# Reshaping an antibody Fv against an acyl carrier protein

The Fv covered a partly helical face of a Bacillota acyl carrier protein, where exposed hydrophobic side chains sat among acidic ones, next to an acid-rich loop. Every structure here was predicted, and every binding outcome was computed from those structures rather than measured.

Target sequence: MNQQIEQKVKKLLGEVLGIEDPLNEIRMDSDLIDDLAAESIDFIDIGFRLEKDFNLGKISMSDIFTPYLRDESSHDENKKLKNEKLEELKKYAHIKDDLLDEIERTKNSRALLKVKNLVYFVDWKLSNG

Starting Fv: VH: DVQLQESGPSLVKPSQTLSLTCSVTGDSITSQIWSWIRKFPGNRLEYMGYVFSAGNTLYNPSLKSRISITRDTSKNQYYLDLNSVTTEDTATYYCANHRGQYWGQGTLVTVSA VL: DIVLTQSPATLSVTPGNSVSLSCRASQSVEFFVHWYQQKSHESPRLLIKATSKLMSGIPSRFSGSGSGTDFTLSINSVETEDFGMYFCQQSFSVTWTFGGGTKLEIK

Co-folded model of the target and the binder:
């Protein structure tokens, strides 16, 4: 159960993105870019706040979202994630089966931009280092 | 009504450190990302760097060895230090929030022997 | 760094006519281009965010379009208060850059 982590992450996102009622406006399936309008600098701000608010030590955006998300060589002509990169995703312990199953079905790496992936990462990091 | 105001010297000699203050009213400097921008003669704008809500900084790589951005949360101010200036650092310096909604009036700093 | 190239450098227009200002990025910036106006002795003013989102208080004669590498600011029926400098800016990379500007002046 990570409900406390979920609420803290949503409040953090509200502060970063200027969302007044984050617990009601942000869903676990919300896309950070398409639904919440995050820019590249906002992702850095999220990282710094996660480090500080959860005392996580140094983290990078590639630790959370993988280096493959915006990597053209990881995707085919239809913008689908290549199968060999799907196997690489399994190396990320925080990416849970619901996300892996969705990405395997759709070949859509954008599922990694969901708020729940941040929550999974924080939960994993606090539990396992 | 967020307001920003730059302050500091208008003339700095080459090799010295250019030091500016941005005073912020109407918002806490820990609530968002704040930046320094400069406009050169000839109308070229350059982002110099940012101070993040958590206190971390990110600098334009072209300035990395010379720039320092700091803040004092009790005064609600953040600062620019640019070391080892040359005449090429002559510019109008602005403070602004990162989203570009709020800008100071700008202060012209001339670097001249 | 991502280079933004604005053209033309200077655009002379009679008030009442419409204009388009170009911004071209050296690589795709998706839709993360923003437009600023700067009049003499003033600070930059954000007009359009994320290619086409008109900021509150900006007249509807301003509009933006584009994607990837090619972006356009359009001013329908230019008014005398519109003369000044216009800059595009990208926020796709964490090192934000501005274009070189287009000066809009009276013909």

Numbering is sequential along each chain. Binder residues carry VH or VL, and all others belong to the target.

At the start, VH F52 in CDR-H2 lay against target I41, I44, D45 and F48, while VH I33, VH Y50 and VL W96 also touched I41. CDR-L1 and CDR-L3 met E39, and VH R99 formed a salt bridge with D42.

## Variant 1

Predicted binding after VH A to N at position 54, VL F to S at position 32 and VL F to M at position 92 was on par with that of the running best, the starting Fv.

VH N54 still touched F48, and VL M92 kept the backbone hydrogen bond to S40. The small VL S32 lost its packing against E39, perhaps offset by new VH hydrogen bonds to D42 and D45. Nothing was carried forward.

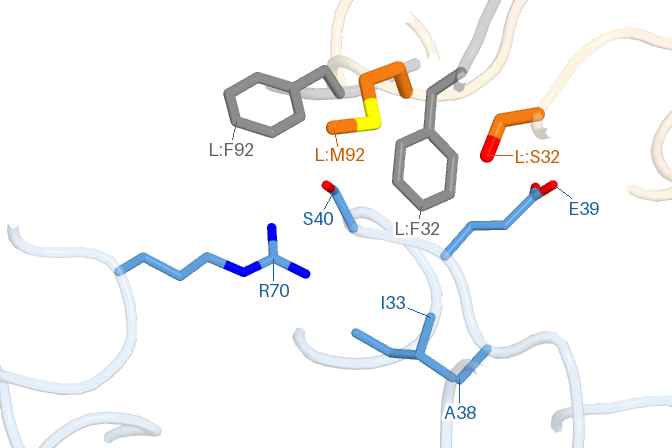
VL F92M and VL F32S beside target I33, E39, S40 and R70, with old side chains gray, new ones orange and target residues blue. These views use one predicted model apiece and draw its polar contacts as dashes; the discussion ignores those that don't recur across predictions.

## Variant 2

With VH S to K at position 31, VH F to Y at position 52 and VL F to N at position 32, the Fv was predicted to underperform the running best by a wide margin.

No reliable complex emerged. A tyrosine hydroxyl may be costly to bury where VH F52 met the hydrophobic patch, but the other substitutions could also have contributed.

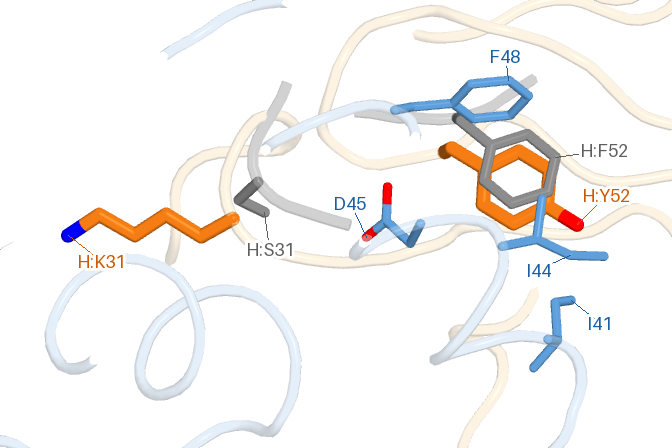
VH F52Y and VH S31K with target I41, I44, D45 and F48.

## Variant 3

Against the running best, VH F to Y at position 52, VH L to W at position 58, VL F to Y at position 31 and VL F to M at position 92 gave far weaker predicted binding.

Again the Fv could not be placed with confidence. VH L58 and VL F31 had only grazed I44 and I33, respectively. The recurrence of VH Y52 made it a suspect, without isolating it.

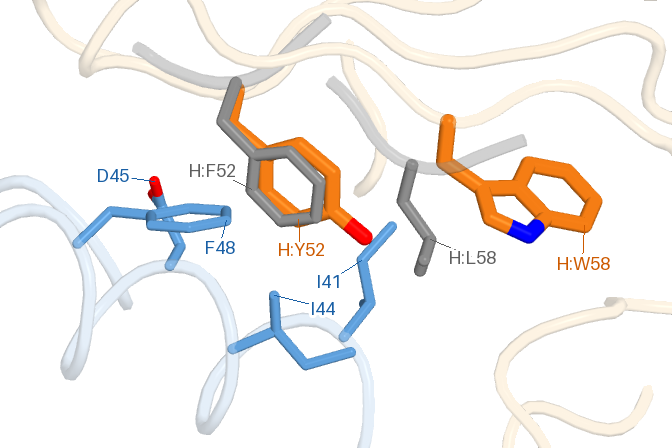
VH F52Y and VH L58W with target I41, I44, D45 and F48.

## Variant 4

In silico, three VH substitutions, I to V at position 33, F to R at position 52 and N to T at position 56, were expected to lower affinity sharply relative to the running best.

All three original residues had touched the helical face running from I41 to F48. No dependable pose remained, plausibly because a charged arginine replaced a flat, nonpolar ring.

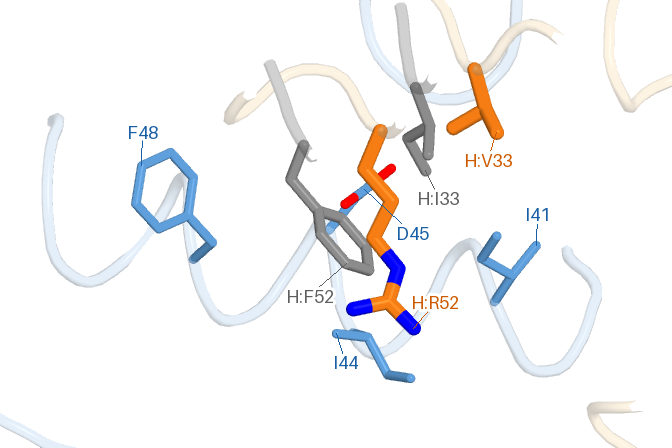
VH F52R and VH I33V with target I41, I44, D45 and F48.

## Variant 5

For VH I to V at position 33, VH A to N at position 54 and VL F to L at position 32, predicted affinity improved over the running best, and all three were kept.

Each retained its partners: I41 and D45 for VH V33, F48 for VH N54, and E39 for VL L32. Elsewhere, VH S53 gained a hydrogen bond to D45, the VH S31 backbone bonded to R49, and VH H98 reached I41, while VL V94 lost contact with S40 and I44. This suggested a subtle reseating of the Fv.

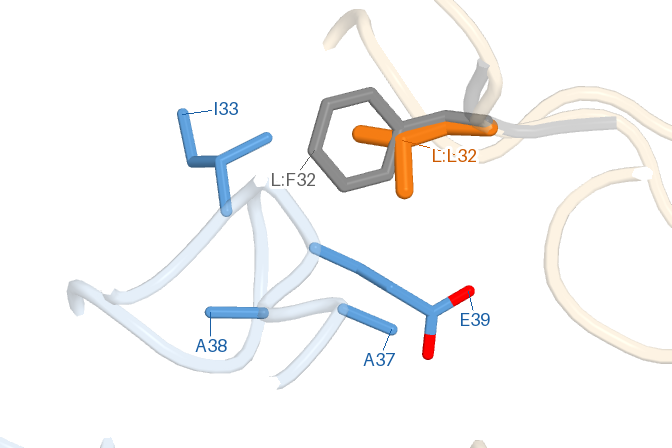
VL F32L beside target I33, A37, A38 and E39, with the old binder overlaid on the new pose.

## Variant 6

The variant with VH T to V at position 30, VH V to H at position 33, VL F to P at position 31 and VL S to R at position 91 was predicted to be less able to bind than the running best.

VL R91 made a salt bridge with E39, and VH H33 hydrogen-bonded to D45. However, VH F52 and VH S53 lost their contacts with D45, and VH S31 its bond to R49. The new polar pairs apparently did not repay the disturbance.

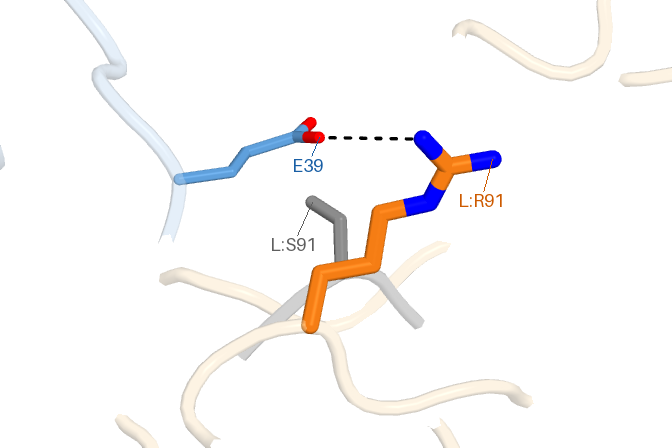
VL S91R beside target E39.

## Variant 7

Modelled binding after VL A to G at position 50 and VL S to K at position 93 matched that of the running best, so neither was kept.

VL A50 had only brushed A37, leaving little to lose. VL K93 preserved the bond to S40, which used the binder's backbone, and its positive charge brought no evident benefit.

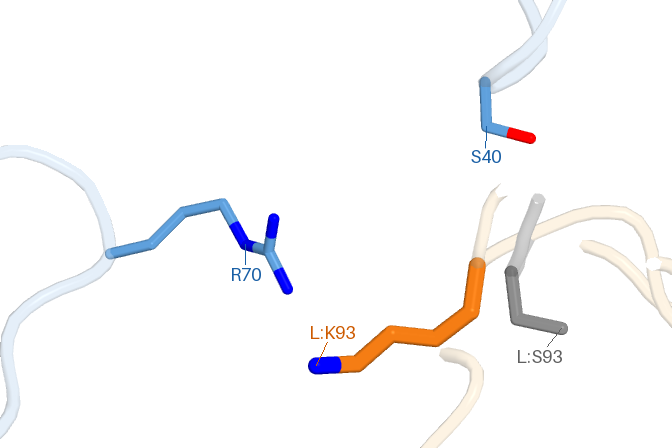
VL S93K near target S40 and R70.

## Variant 8

Assessed together, VH S to Y at position 31, VL F to R at position 92 and VL S to E at position 93 underperformed the running best in the prediction.

VL F92 had rested against R70, so VL R92 brought two positive charges together, a likely penalty. VH Y31 also lost the backbone bond to R49, whereas VL E93 kept the one to S40.

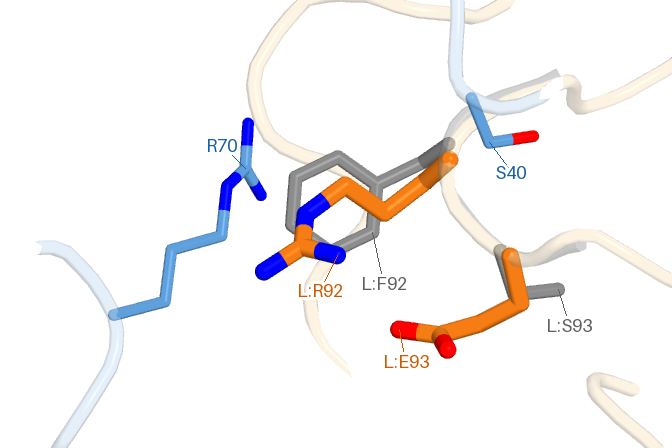
VL F92R and VL S93E near target S40 and R70.

## Variant 9

Compared with the running best, VH S to R at position 53, VH R to Y at position 99 and VL S to T at position 91 gave much weaker computed binding.

Three contact sites changed at once: VH S53 had bonded to D45, VH R99 had lain against L17, and VL S91 had held E39 and S40. Without a trustworthy pose, the loss could not be apportioned.

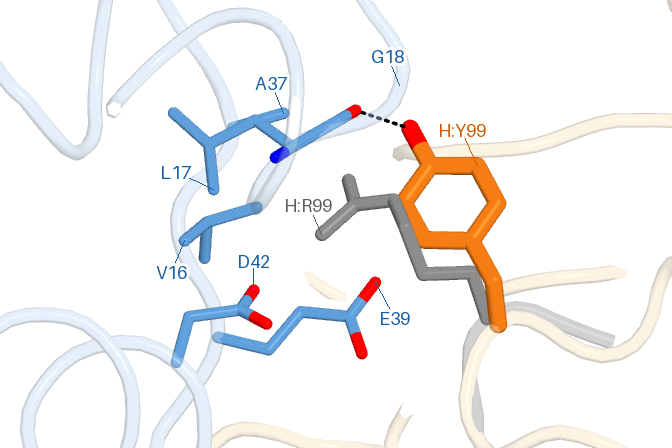
VH R99Y with target V16, L17, E39 and D42.

## Variant 10

In silico, VH Y to R at position 50, VL F to Y at position 31 and VL S to G at position 93 were expected to drop affinity far below the running best.

VH R50 still touched I41, but placed a charge against a nonpolar side chain, probably a poor match. VH V33 lost I41, VL Y31 came away from I33 and D34, and VL G93 scarcely reached S40.

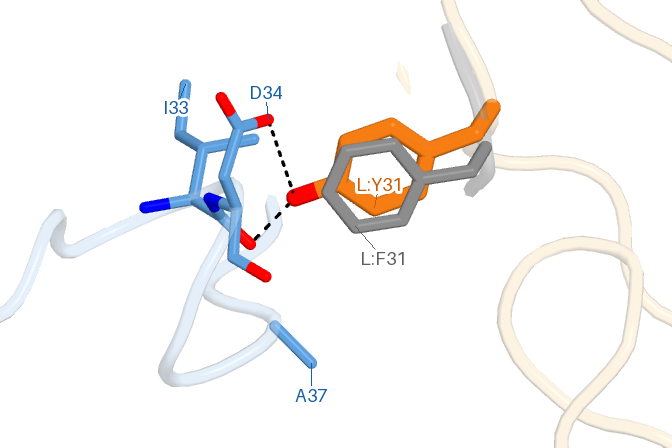
VL F31Y with target I33, D34 and A37.

## Variant 11

For VL F to P at position 31 and VL H to I at position 34, computed affinity improved over the running best, and both were carried forward.

VL P31 kept I33 but lost D34, and VL I34 gave up the histidine's hydrogen bond to E39. These contacts did not explain the gain. Proline may have stiffened CDR-L1, although it had also appeared in the unfavorable variant 6.

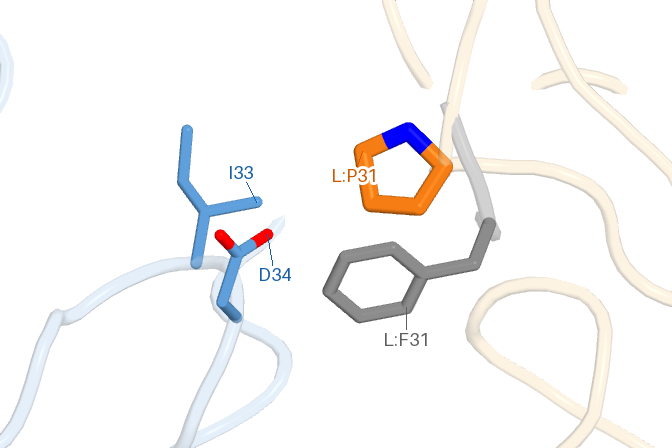
VL F31P beside target I33 and D34.

## Variant 12

The variant with VH S to D at position 31, VH N to V at position 56, VL S to N at position 91 and VL S to T at position 93 was modelled as less able to bind than the running best.

All four positions kept their contacts, so the cause was unclear. VL L32 lost its packing on E39, possibly crowded by the larger VL N91, while VL V94 gained I41.

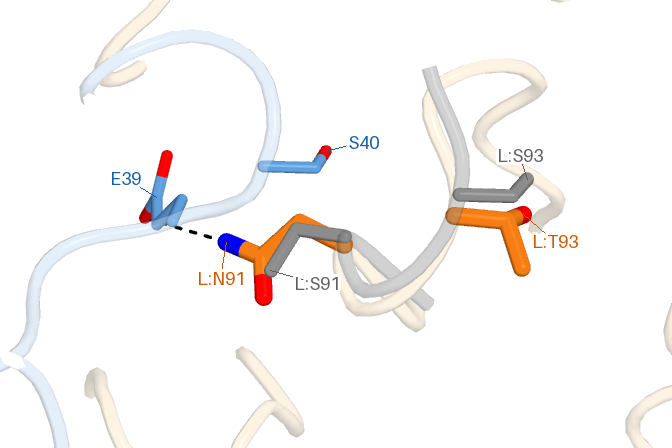
VL S91N and VL S93T beside target E39 and S40.

## Variant 13

Predicted binding after VH F to P at position 52 and VL K to Q at position 49 was far worse than that of the running best.

VH P52 touched only F48, giving up I41, I44 and D45, and VH N56 lost F48. In the framework, VL Q49 skimmed A37 and E39 just as the lysine had, making the missing aromatic ring the likelier cause.

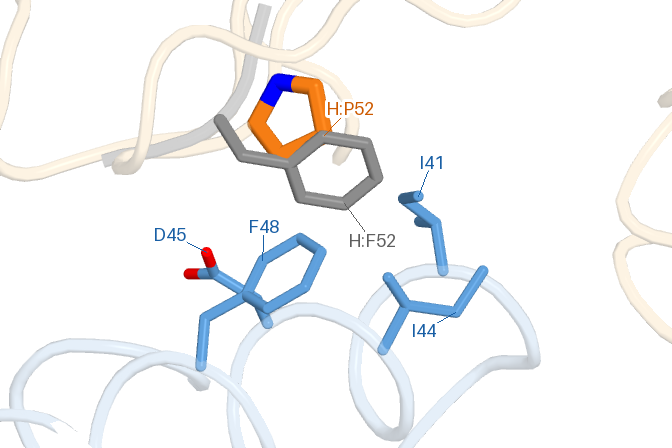
VH F52P with target I41, I44, D45 and F48.

## Variant 14

With VH S to R at position 31, VL S to G at position 91, VL T to P at position 95 and VL W to V at position 96, the Fv was predicted to outperform the running best. All four were kept.

VH R31 retained the backbone bond to R49, and VL P95 made no lasting contact. VL G91 lost E39 but kept its backbone bonds to S40, while VL V96 largely withdrew from S40 and I41. The smaller side chains may have let VL settle differently: VL I34 now packed against E39, VL V94 met I41, and VL K53 bonded to the D35 backbone.

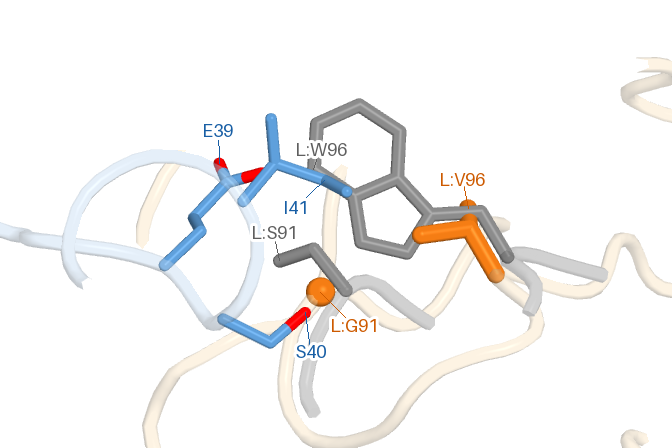
VL S91G and VL W96V beside target E39, S40 and I41.

## Variant 15

Against the running best, VH S to A at position 53, VH H to L at position 98, VL L to V at position 32 and VL I to V at position 34 gave weaker predicted binding.

The nonpolar VH A53 and VH L98 lost hydrogen bonds to D45 and D42, respectively. VL L32 had spanned I33, A37, A38 and E39, but the shorter valine reached only E39, which VL V34 hardly touched. Both kinds of loss probably mattered.

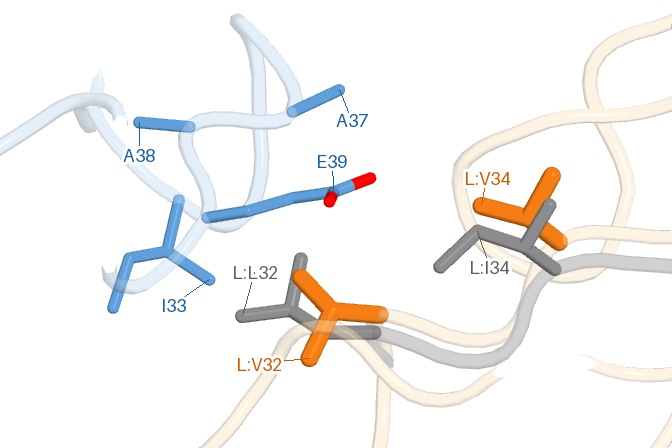
VL L32V and VL I34V with target I33, A37, A38 and E39.

## What the target wants from a binder

The overall best was variant 14, which included the substitutions from variants 5 and 11. Its interface was confidently modelled, and it was predicted to bind far better than the start.

Final Fv: VH: DVQLQESGPSLVKPSQTLSLTCSVTGDSITRQVWSWIRKFPGNRLEYMGYVFSNGNTLYNPSLKSRISITRDTSKNQYYLDLNSVTTEDTATYYCANHRGQYWGQGTLVTVSA VL: DIVLTQSPATLSVTPGNSVSLSCRASQSVEPLVIWYQQKSHESPRLLIKATSKLMSGIPSRFSGSGSGTDFTLSINSVETEDFGMYFCQQGFSVPVTFGGGTKLEIK

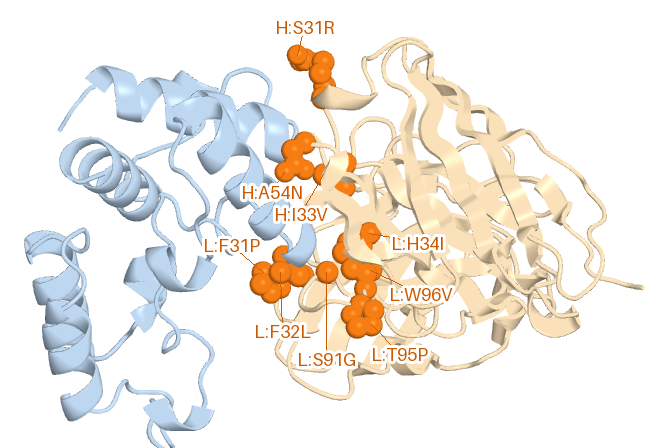
The final complex, with the target pale blue, the Fv pale orange and side chains that differ from the start as orange spheres.

The predictions favored phenylalanine at VH 52, spread across I41, I44, D45 and F48, with VH Y50 beside I41. Every variant replacing either fared far worse, though neither was changed alone. Around this core they favored hydrogen-bond donors: VH S53 for D45, VH H98 for D42 and VH R99 for the V16 backbone.

Along the target loop from I33 to E39, they favored the nonpolar VL P31, VL L32 and VL I34. They also preferred a small residue at VL 91, whose backbone held S40.

The predictions argued against putting charge on the hydrophobic patch, facing R70 with arginine, or removing the donors to D42 and D45. Even on this acidic surface, an added positive charge or salt bridge did not ensure better predicted binding.